Client: How does a binder grip a surface where charged, polar and oily side chains sit side by side?

Consultant: That is the problem posed by this DUF4426 domain-containing protein from Beggiatoa. Its strands and loops offer acids and bases that need partners, beside hydrophobic groups that favor burial. Every structure and binding effect here comes from a prediction model, not a laboratory test.

Client: The target sequence is MRVLIYGFYALLLLTVSVKAEQAVFGDYVVHYAAIPTVAIPEEMAKKYQIMQGAHYGLLNVSVFQTAKEGADKAVFANISATMREANGKEQEILLRLVQETGISYVGVFPFREGASLTFTLMVDPNLQGTVQQITFSQSFFSD

The starting nanobody, numbered sequentially along its chain, is EVQLVESGGGLVQAGGSLRLSCVASGIDDFRYTTAWYRQPPGNERDWVATIVGSVTKYADSVKGRFTVSRDNAKNTLYLQMNSLEPEDTATYYCWDNYRQIWGQGTLVTVSS

A model of the two together, with the target as the first chain:
């Protein structure tokens, strides 16, 4: 009689407080979040090659096509992101594709302590040529 | 094998105009070639303009002076630069956001 030893898989849970938001455009759902990089566990930041620093945030964007049956399907998209402080210049956040367990677009951005940043996402799901715009604001602190 | 090549840079007087081109080769989907950046001498690369589909967006410092456009049949991205100022002096790069690649750059020098 063989004793089964259950290997446990360490599910690396991201325990940071994240304002995860979504926007629905027809058959597509866009998920987005922006968090300080110091809130990311160091192991996760190393795994995904995320530069961490007291005044850097991470923007994460994912796009899904809704399904009538079964799970929504992750899709590619053409995405650009910009950010602005209330009295500052607009800057683009360079997004890179991450395809480990799905399709995510991630980018690191600088922030000034306590700054309120307004983000503008231009999203073309499945590269259909129909661009959807998402705007959201969030304040950032290094602690 | 995949390449972006910028051209059209040069020396121009303040108030002048230049049109930059970015030609892509070996690219199966040019729609991902979406943006112009610039790197002033001794500084980091700054965003200039983005075009996704038919929607354009510009850095505040260039709004009303620069226009980004594309010709997908020619795999070419354009940057029309008008009313050039000395602070526009930089090496200009195009960007493909799917392949995560830059072009070689084209130098623009604006003299007063």
């Amino acid at each position: 009689m063989r004793v089964l030893i259950y290997g446990f898989y360490a599910l690396l849970l991201l325990t940071v407080s994240v304002k995860a938001e979504q926007a629905v455009f027809g058959d597509y759902v866009v998920h987005y979040a922006a968090i300080p990089t110091v809130a990311i566990p160091e192991e996760m930041a190393k795994k995904y090659q995320i530069m961490q620093g007291a005044h850097y945030g991470l923007l994460n964007v994912s796009v899904f096509q809704t399904a009538k049956e079964g799970a929504d399907k992750a899709v590619f998209a053409n995405i650009s992101a910009t950010m602005r402080e209330a009295n500052g210049k607009e800057q683009e956040i360079l997004l890179r594709l991450v395809q480990e367990t799905g399709i995510s677009y991630v980018g690191v951005f600088p922030f000034r302590e306590g700054a309120s940043l307004t983000f503008t996402l231009m999203v073309d799901p499945n590269l259909q040529g129909t661009v959807q715009q998402i705007t959201f604001s969030q304040s950032f602190f290094s602690d | 094998e995949v390449q972006l090549v910028e051209s059209g840079g040069g020396l121009v007087q303040a108030g002048g105009s230049l049109r930059l081109s970015c030609v892509a080769s070996g690219i199966d989907d040019f729609r991902y070639t979406t943006a112009w950046y610039r790197q002033p001498p001794g500084n980091e690369r700054d965003w200039v303009a983005t075009i996704v589909g038919s929607v354009t967006k510009y850095a505040d410092s260039v709004k009303g002076r620069f226009t980004v456009s594309r010709d997908n049949a020619k795999n070419t991205l354009y940057l029309q630069m008008n009313s050039l100022e000395p602070e526009d002096t930089a090496t200009y790069y195009c960007w493909d956001n799917y392949r995560q690649i830059w072009g070689q750059g084209t130098l623009v020098t604006v003299s007063s």

In the binder's CDR1, D29 only grazes target L127. What does D29->F do?

Consultant: Predicted binding is greatly reduced. The mutant has no reliable docked position, so the cause is unclear, though a bulky ring replacing a small acid may disturb the loop.

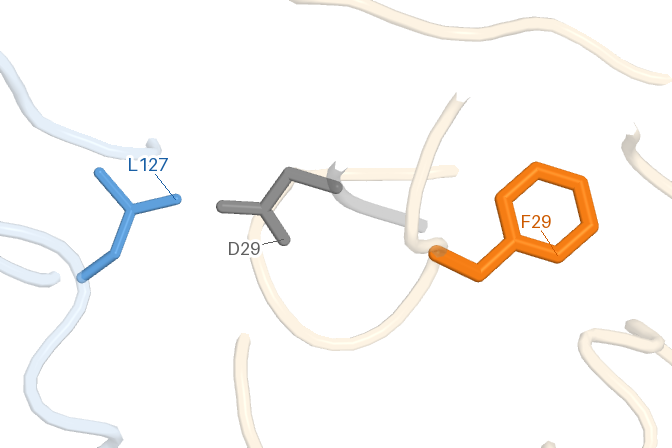
D29->F near target L127, with the mutant laid onto the earlier pose; the old side chain is gray, the new one orange and target residues blue. In every panel, a dashed line is a polar contact in that particular model; the text counts only contacts that most of the models share.

Client: N97 in CDR3 hydrogen-bonds to target N78. What about N97->S?

Consultant: The modelled interaction gets weaker. Serine only brushes target N78 and L95, and is probably too short to make the amide's hydrogen bond.

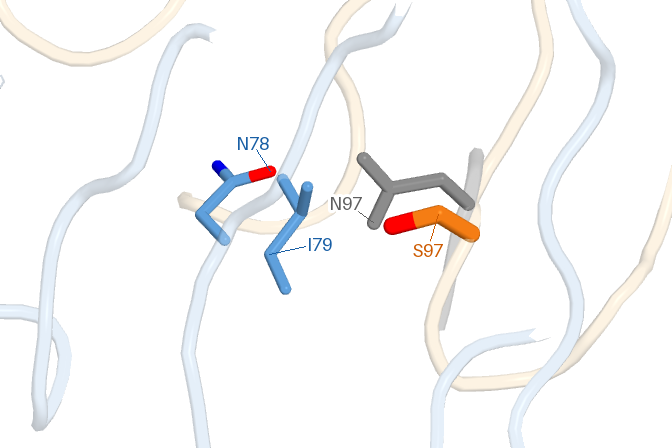
N97->S with target N78 and I79.

Client: G53 in CDR2 makes faint contact with target V131. How does G53->D fare?

Consultant: Predicted binding is sharply reduced, and the complex has no dependable arrangement. A charge may be poorly accommodated so near a hydrophobic side chain.

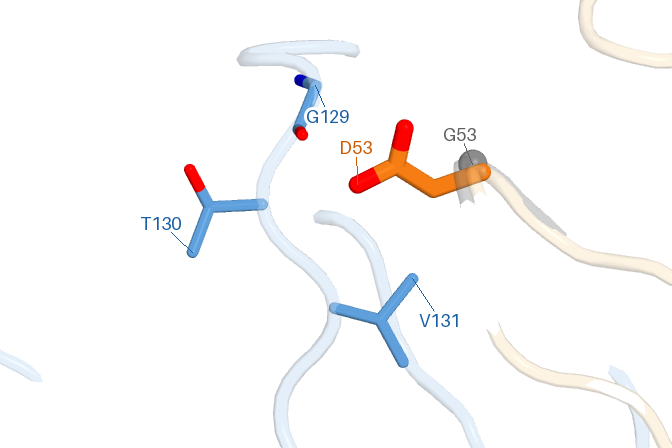
G53->D with target G129, T130 and V131.

Client: K57 in CDR2 lies against target T82, E90 and T120, forming a salt bridge with E90. And K57->L?

Consultant: The modelled interaction gets much weaker, with no trustworthy placement. Leucine offers hydrocarbon but cannot pair with an acid, so losing the salt bridge is a likely cause.

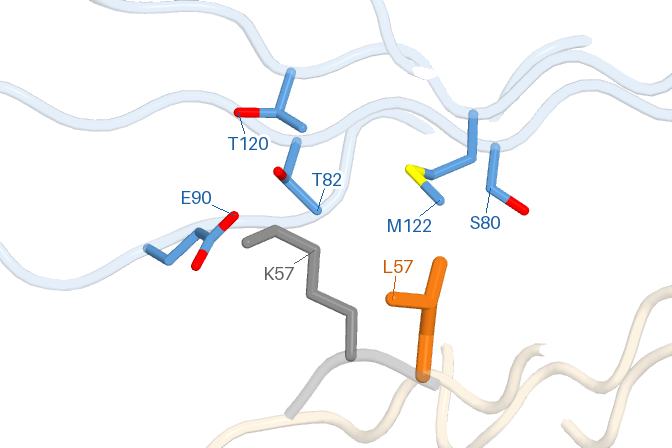
K57->L with target S80, T82, E90, T120 and M122.

Client: Back at G53, with its light touch on target V131, what does G53->A give?

Consultant: Predicted binding is improved, and this mutant becomes the baseline. The new methyl rests against target G129. It probably fills a small gap, and may also steady the loop, since alanine is less flexible than glycine.

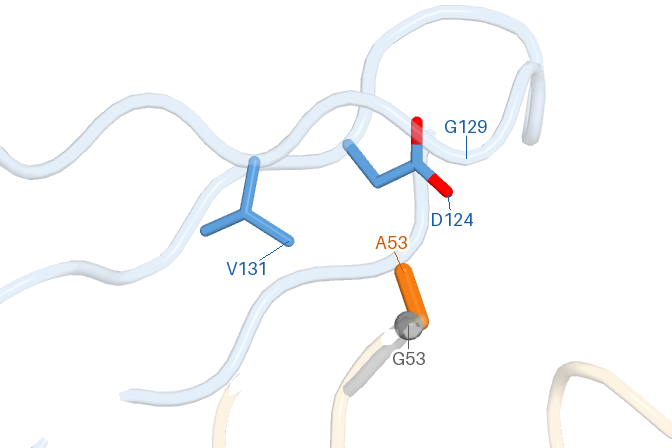
G53->A with target D124, G129 and V131.

Client: Y58 in CDR2 just reaches target E90. What happens with Y58->N?

Consultant: The modelled interaction gets stronger, so N58 joins A53 in the baseline. Asparagine has no lasting target contact, but the binder's framework D46 gains a salt bridge with target K89. The benefit seems indirect, perhaps because removing the ring lets this edge settle differently.

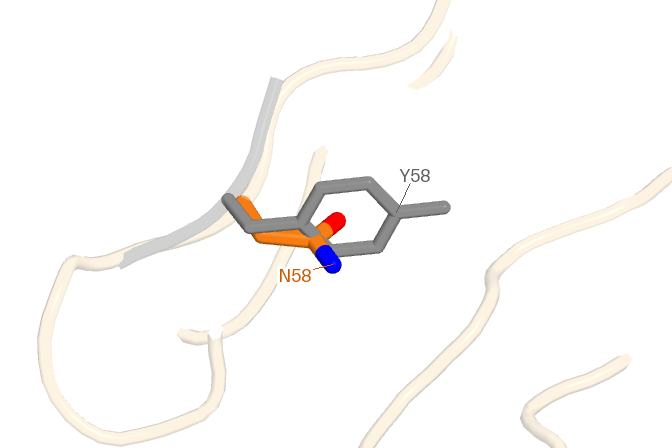
Y58->N, with no target residue close enough to draw.

Client: In this baseline, R31 in CDR1 only skims target N78 and L127. What of R31->F?

Consultant: Predicted binding is heavily reduced. Phenylalanine finds no stable partner, and the binder's K57 loses contact with target T82. That distant change suggests a shift in how the nanobody sits.

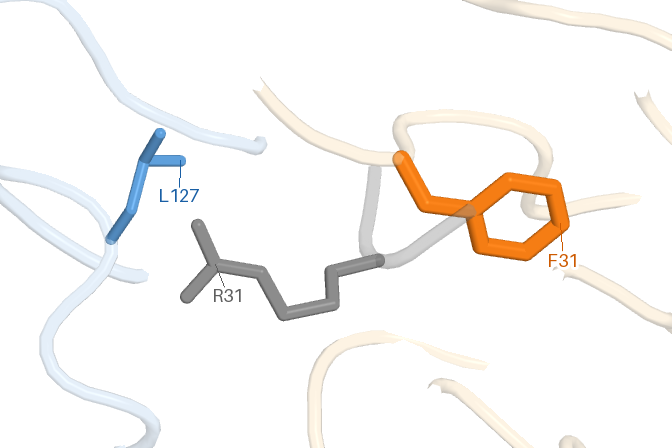
R31->F with target L127.

Client: A53 sits against target G129. How does A53->L compare?

Consultant: The modelled interaction gets far weaker, and the binder's position becomes uncertain. A space that suits a methyl probably cannot hold leucine.

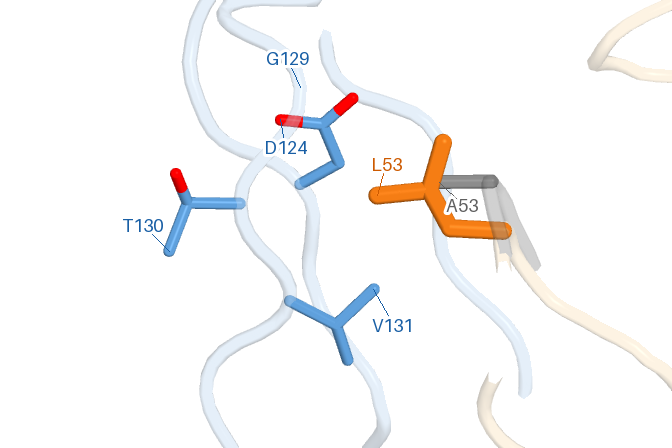
A53->L with target D124, G129, T130 and V131.

Client: Y32 in CDR1 leans on target L127. What follows from Y32->F?

Consultant: Predicted binding is reduced by a wide margin. The ring keeps target L127 and adds N78. Binder W47 gains a hydrogen bond to target E92, while binder K57 and Y98 gain contact with target E90 and F76, respectively. However, the D46 bridge to target K89 disappears, as does W47's contact with target E90. The ring's polar group may matter, though the contacts do not show why.

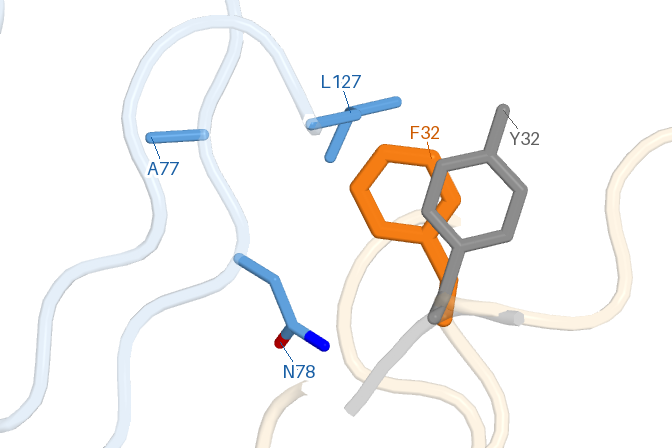
Y32->F with target A77, N78 and L127.

Client: And R31->L, where arginine lightly contacts target N78 and L127?

Consultant: The modelled interaction again gets much weaker. Leucine makes no persistent contact, and binder Y32 loses its hold on target L127. Arginine may help position CDR1 in a way that an oily replacement cannot.

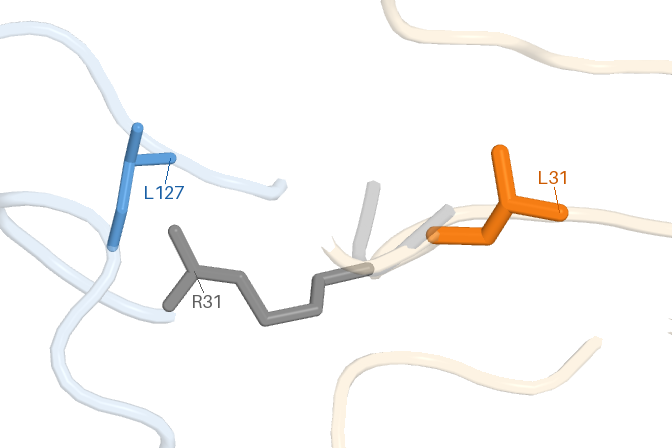
R31->L with target L127.

Client: What does A53->V do to the spot where alanine meets target G129?

Consultant: Predicted binding is reduced, though less than with leucine. Valine touches more of the target, reaching N78, D124, G129 and V131, but this probably reflects crowding. Alanine stays in the baseline.

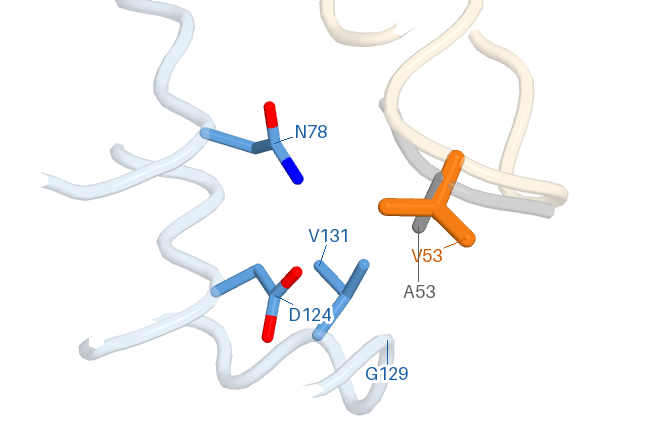
A53->V with target N78, D124, G129 and V131.

Client: How about R31->M, replacing the arginine that grazes target N78 and L127?

Consultant: The modelled interaction gets weaker, with no steady contact from methionine. Its flexible chain may mimic arginine better than leucine or phenylalanine does, but all three lack the charged, hydrogen-bonding tip.

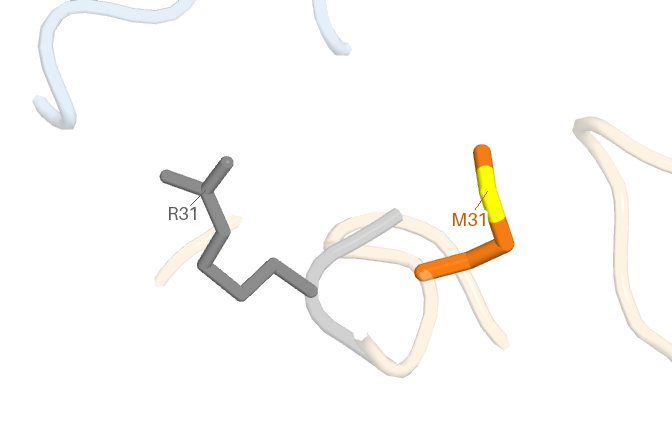
R31->M, with the old binder laid onto the new pose and no target residue close enough to draw.

Client: With Y32 resting on target L127, what does Y32->L bring?

Consultant: Predicted binding is reduced. Leucine loses that contact, perhaps for want of a flat ring. Elsewhere, binder Y98 meets target L127, binder K57 lies against target E90, and binder N97 hydrogen-bonds to the backbone of target I79. These gains may explain why it costs less than phenylalanine.

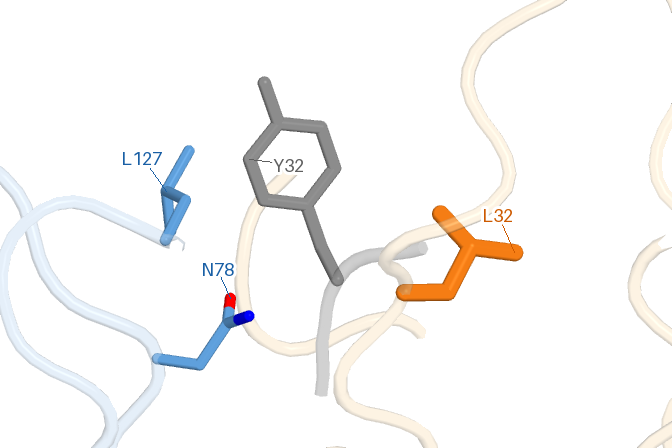
Y32->L with target N78 and L127.

Client: V55 in CDR2 nestles against target V131. What is the effect of V55->I?

Consultant: The modelled interaction gets much weaker. Isoleucine still meets target V131, and binder W47 gains a hydrogen bond to target E92, so the contacts do not explain the drop. The extra carbon may strain a close fit.

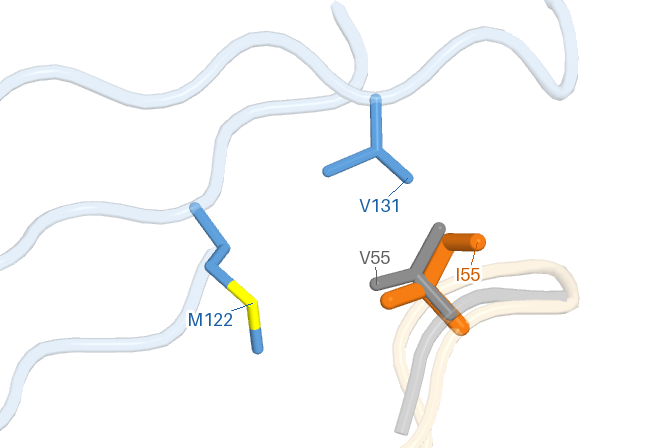
V55->I with target M122 and V131.

Client: And Y32->H, at the tyrosine that touches target L127?

Consultant: Predicted binding is improved, and H32 enters the baseline alongside A53 and N58. Histidine keeps the contact with target L127. Like tyrosine, and unlike phenylalanine or leucine, it combines a ring with polarity, which may suit this spot. The contacts do not reveal its advantage over tyrosine.

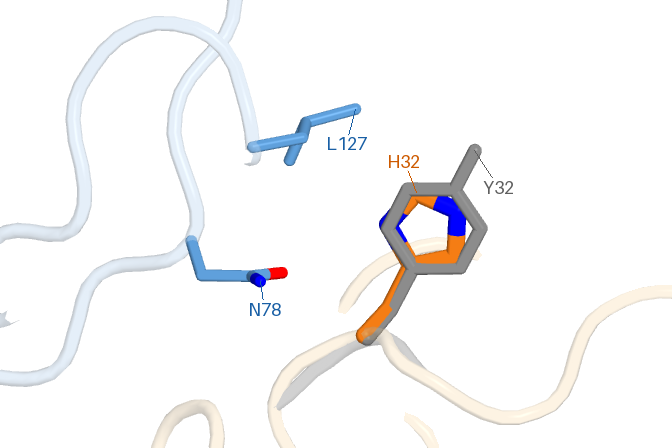
Y32->H with target N78 and L127.

Client: T50 in CDR2 hydrogen-bonds to target E92. How does T50->I do?

Consultant: Predicted binding is greatly reduced. Isoleucine cannot make that bond and only brushes target S80, E92 and M122. Binder T33 trades contact with target I79 for a hydrogen bond to N78, while binder V52 and A53 reach target I79 and D124, respectively. Binder Y37 stops pressing against target E92, and binder K57 leaves target T82. Depriving the acid of a hydroxyl partner probably unsettles the whole face.

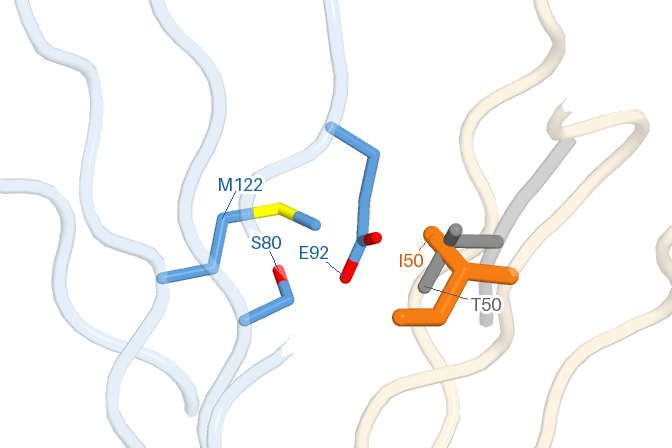
T50->I with target S80, E92 and M122.

Client: Which design comes out best overall?

Consultant: The one carrying Y32->H, G53->A and Y58->N. Its predicted binding is greatly improved over the start, and its interface is modelled with confidence. Its sequence is EVQLVESGGGLVQAGGSLRLSCVASGIDDFRHTTAWYRQPPGNERDWVATIVASVTKNADSVKGRFTVSRDNAKNTLYLQMNSLEPEDTATYYCWDNYRQIWGQGTLVTVSS

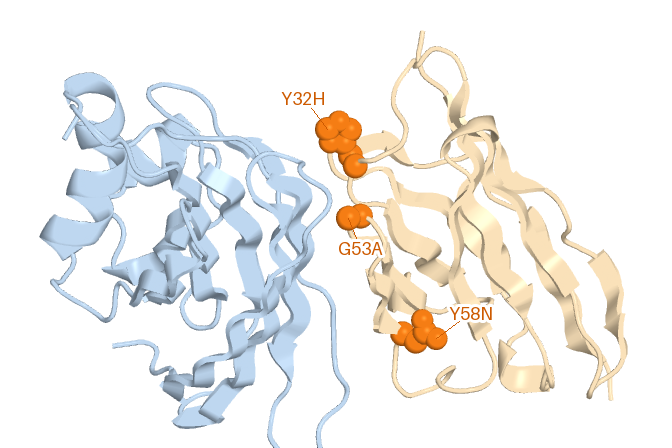
The final complex, with the target pale blue, the binder pale orange and side chains that differ from the start as orange spheres.

Client: So what does this target want from a binder?

Consultant: The predictions favor matched partners for its charges. Binder Y37 and T50 hydrogen-bond to target E92, and binder K57, D46 and D60 form salt bridges with target E90, K89 and R84, respectively. Around these, binder W47 covers target T82, W95 covers target L94, and V52 meets target M122 and V131. Binder T33 and Q100 bond to the target backbone. Of all these positions, only 50 and 57 are probed by mutation, and both disfavor the hydrophobic replacement.

Near target G129 and V131, the predictions favor compact side chains, with alanine at binder position 53 and valine at 55. Beside target L127, they favor a polar ring at 32, preferably histidine. They also prefer asparagine at 58 and 97, and keeping D29 and R31 despite their sparse contacts. The changes to avoid are bulk or an acid at 53, extra size at 55, and oily replacements for the polar residues tested in CDR1, even when new contacts appear.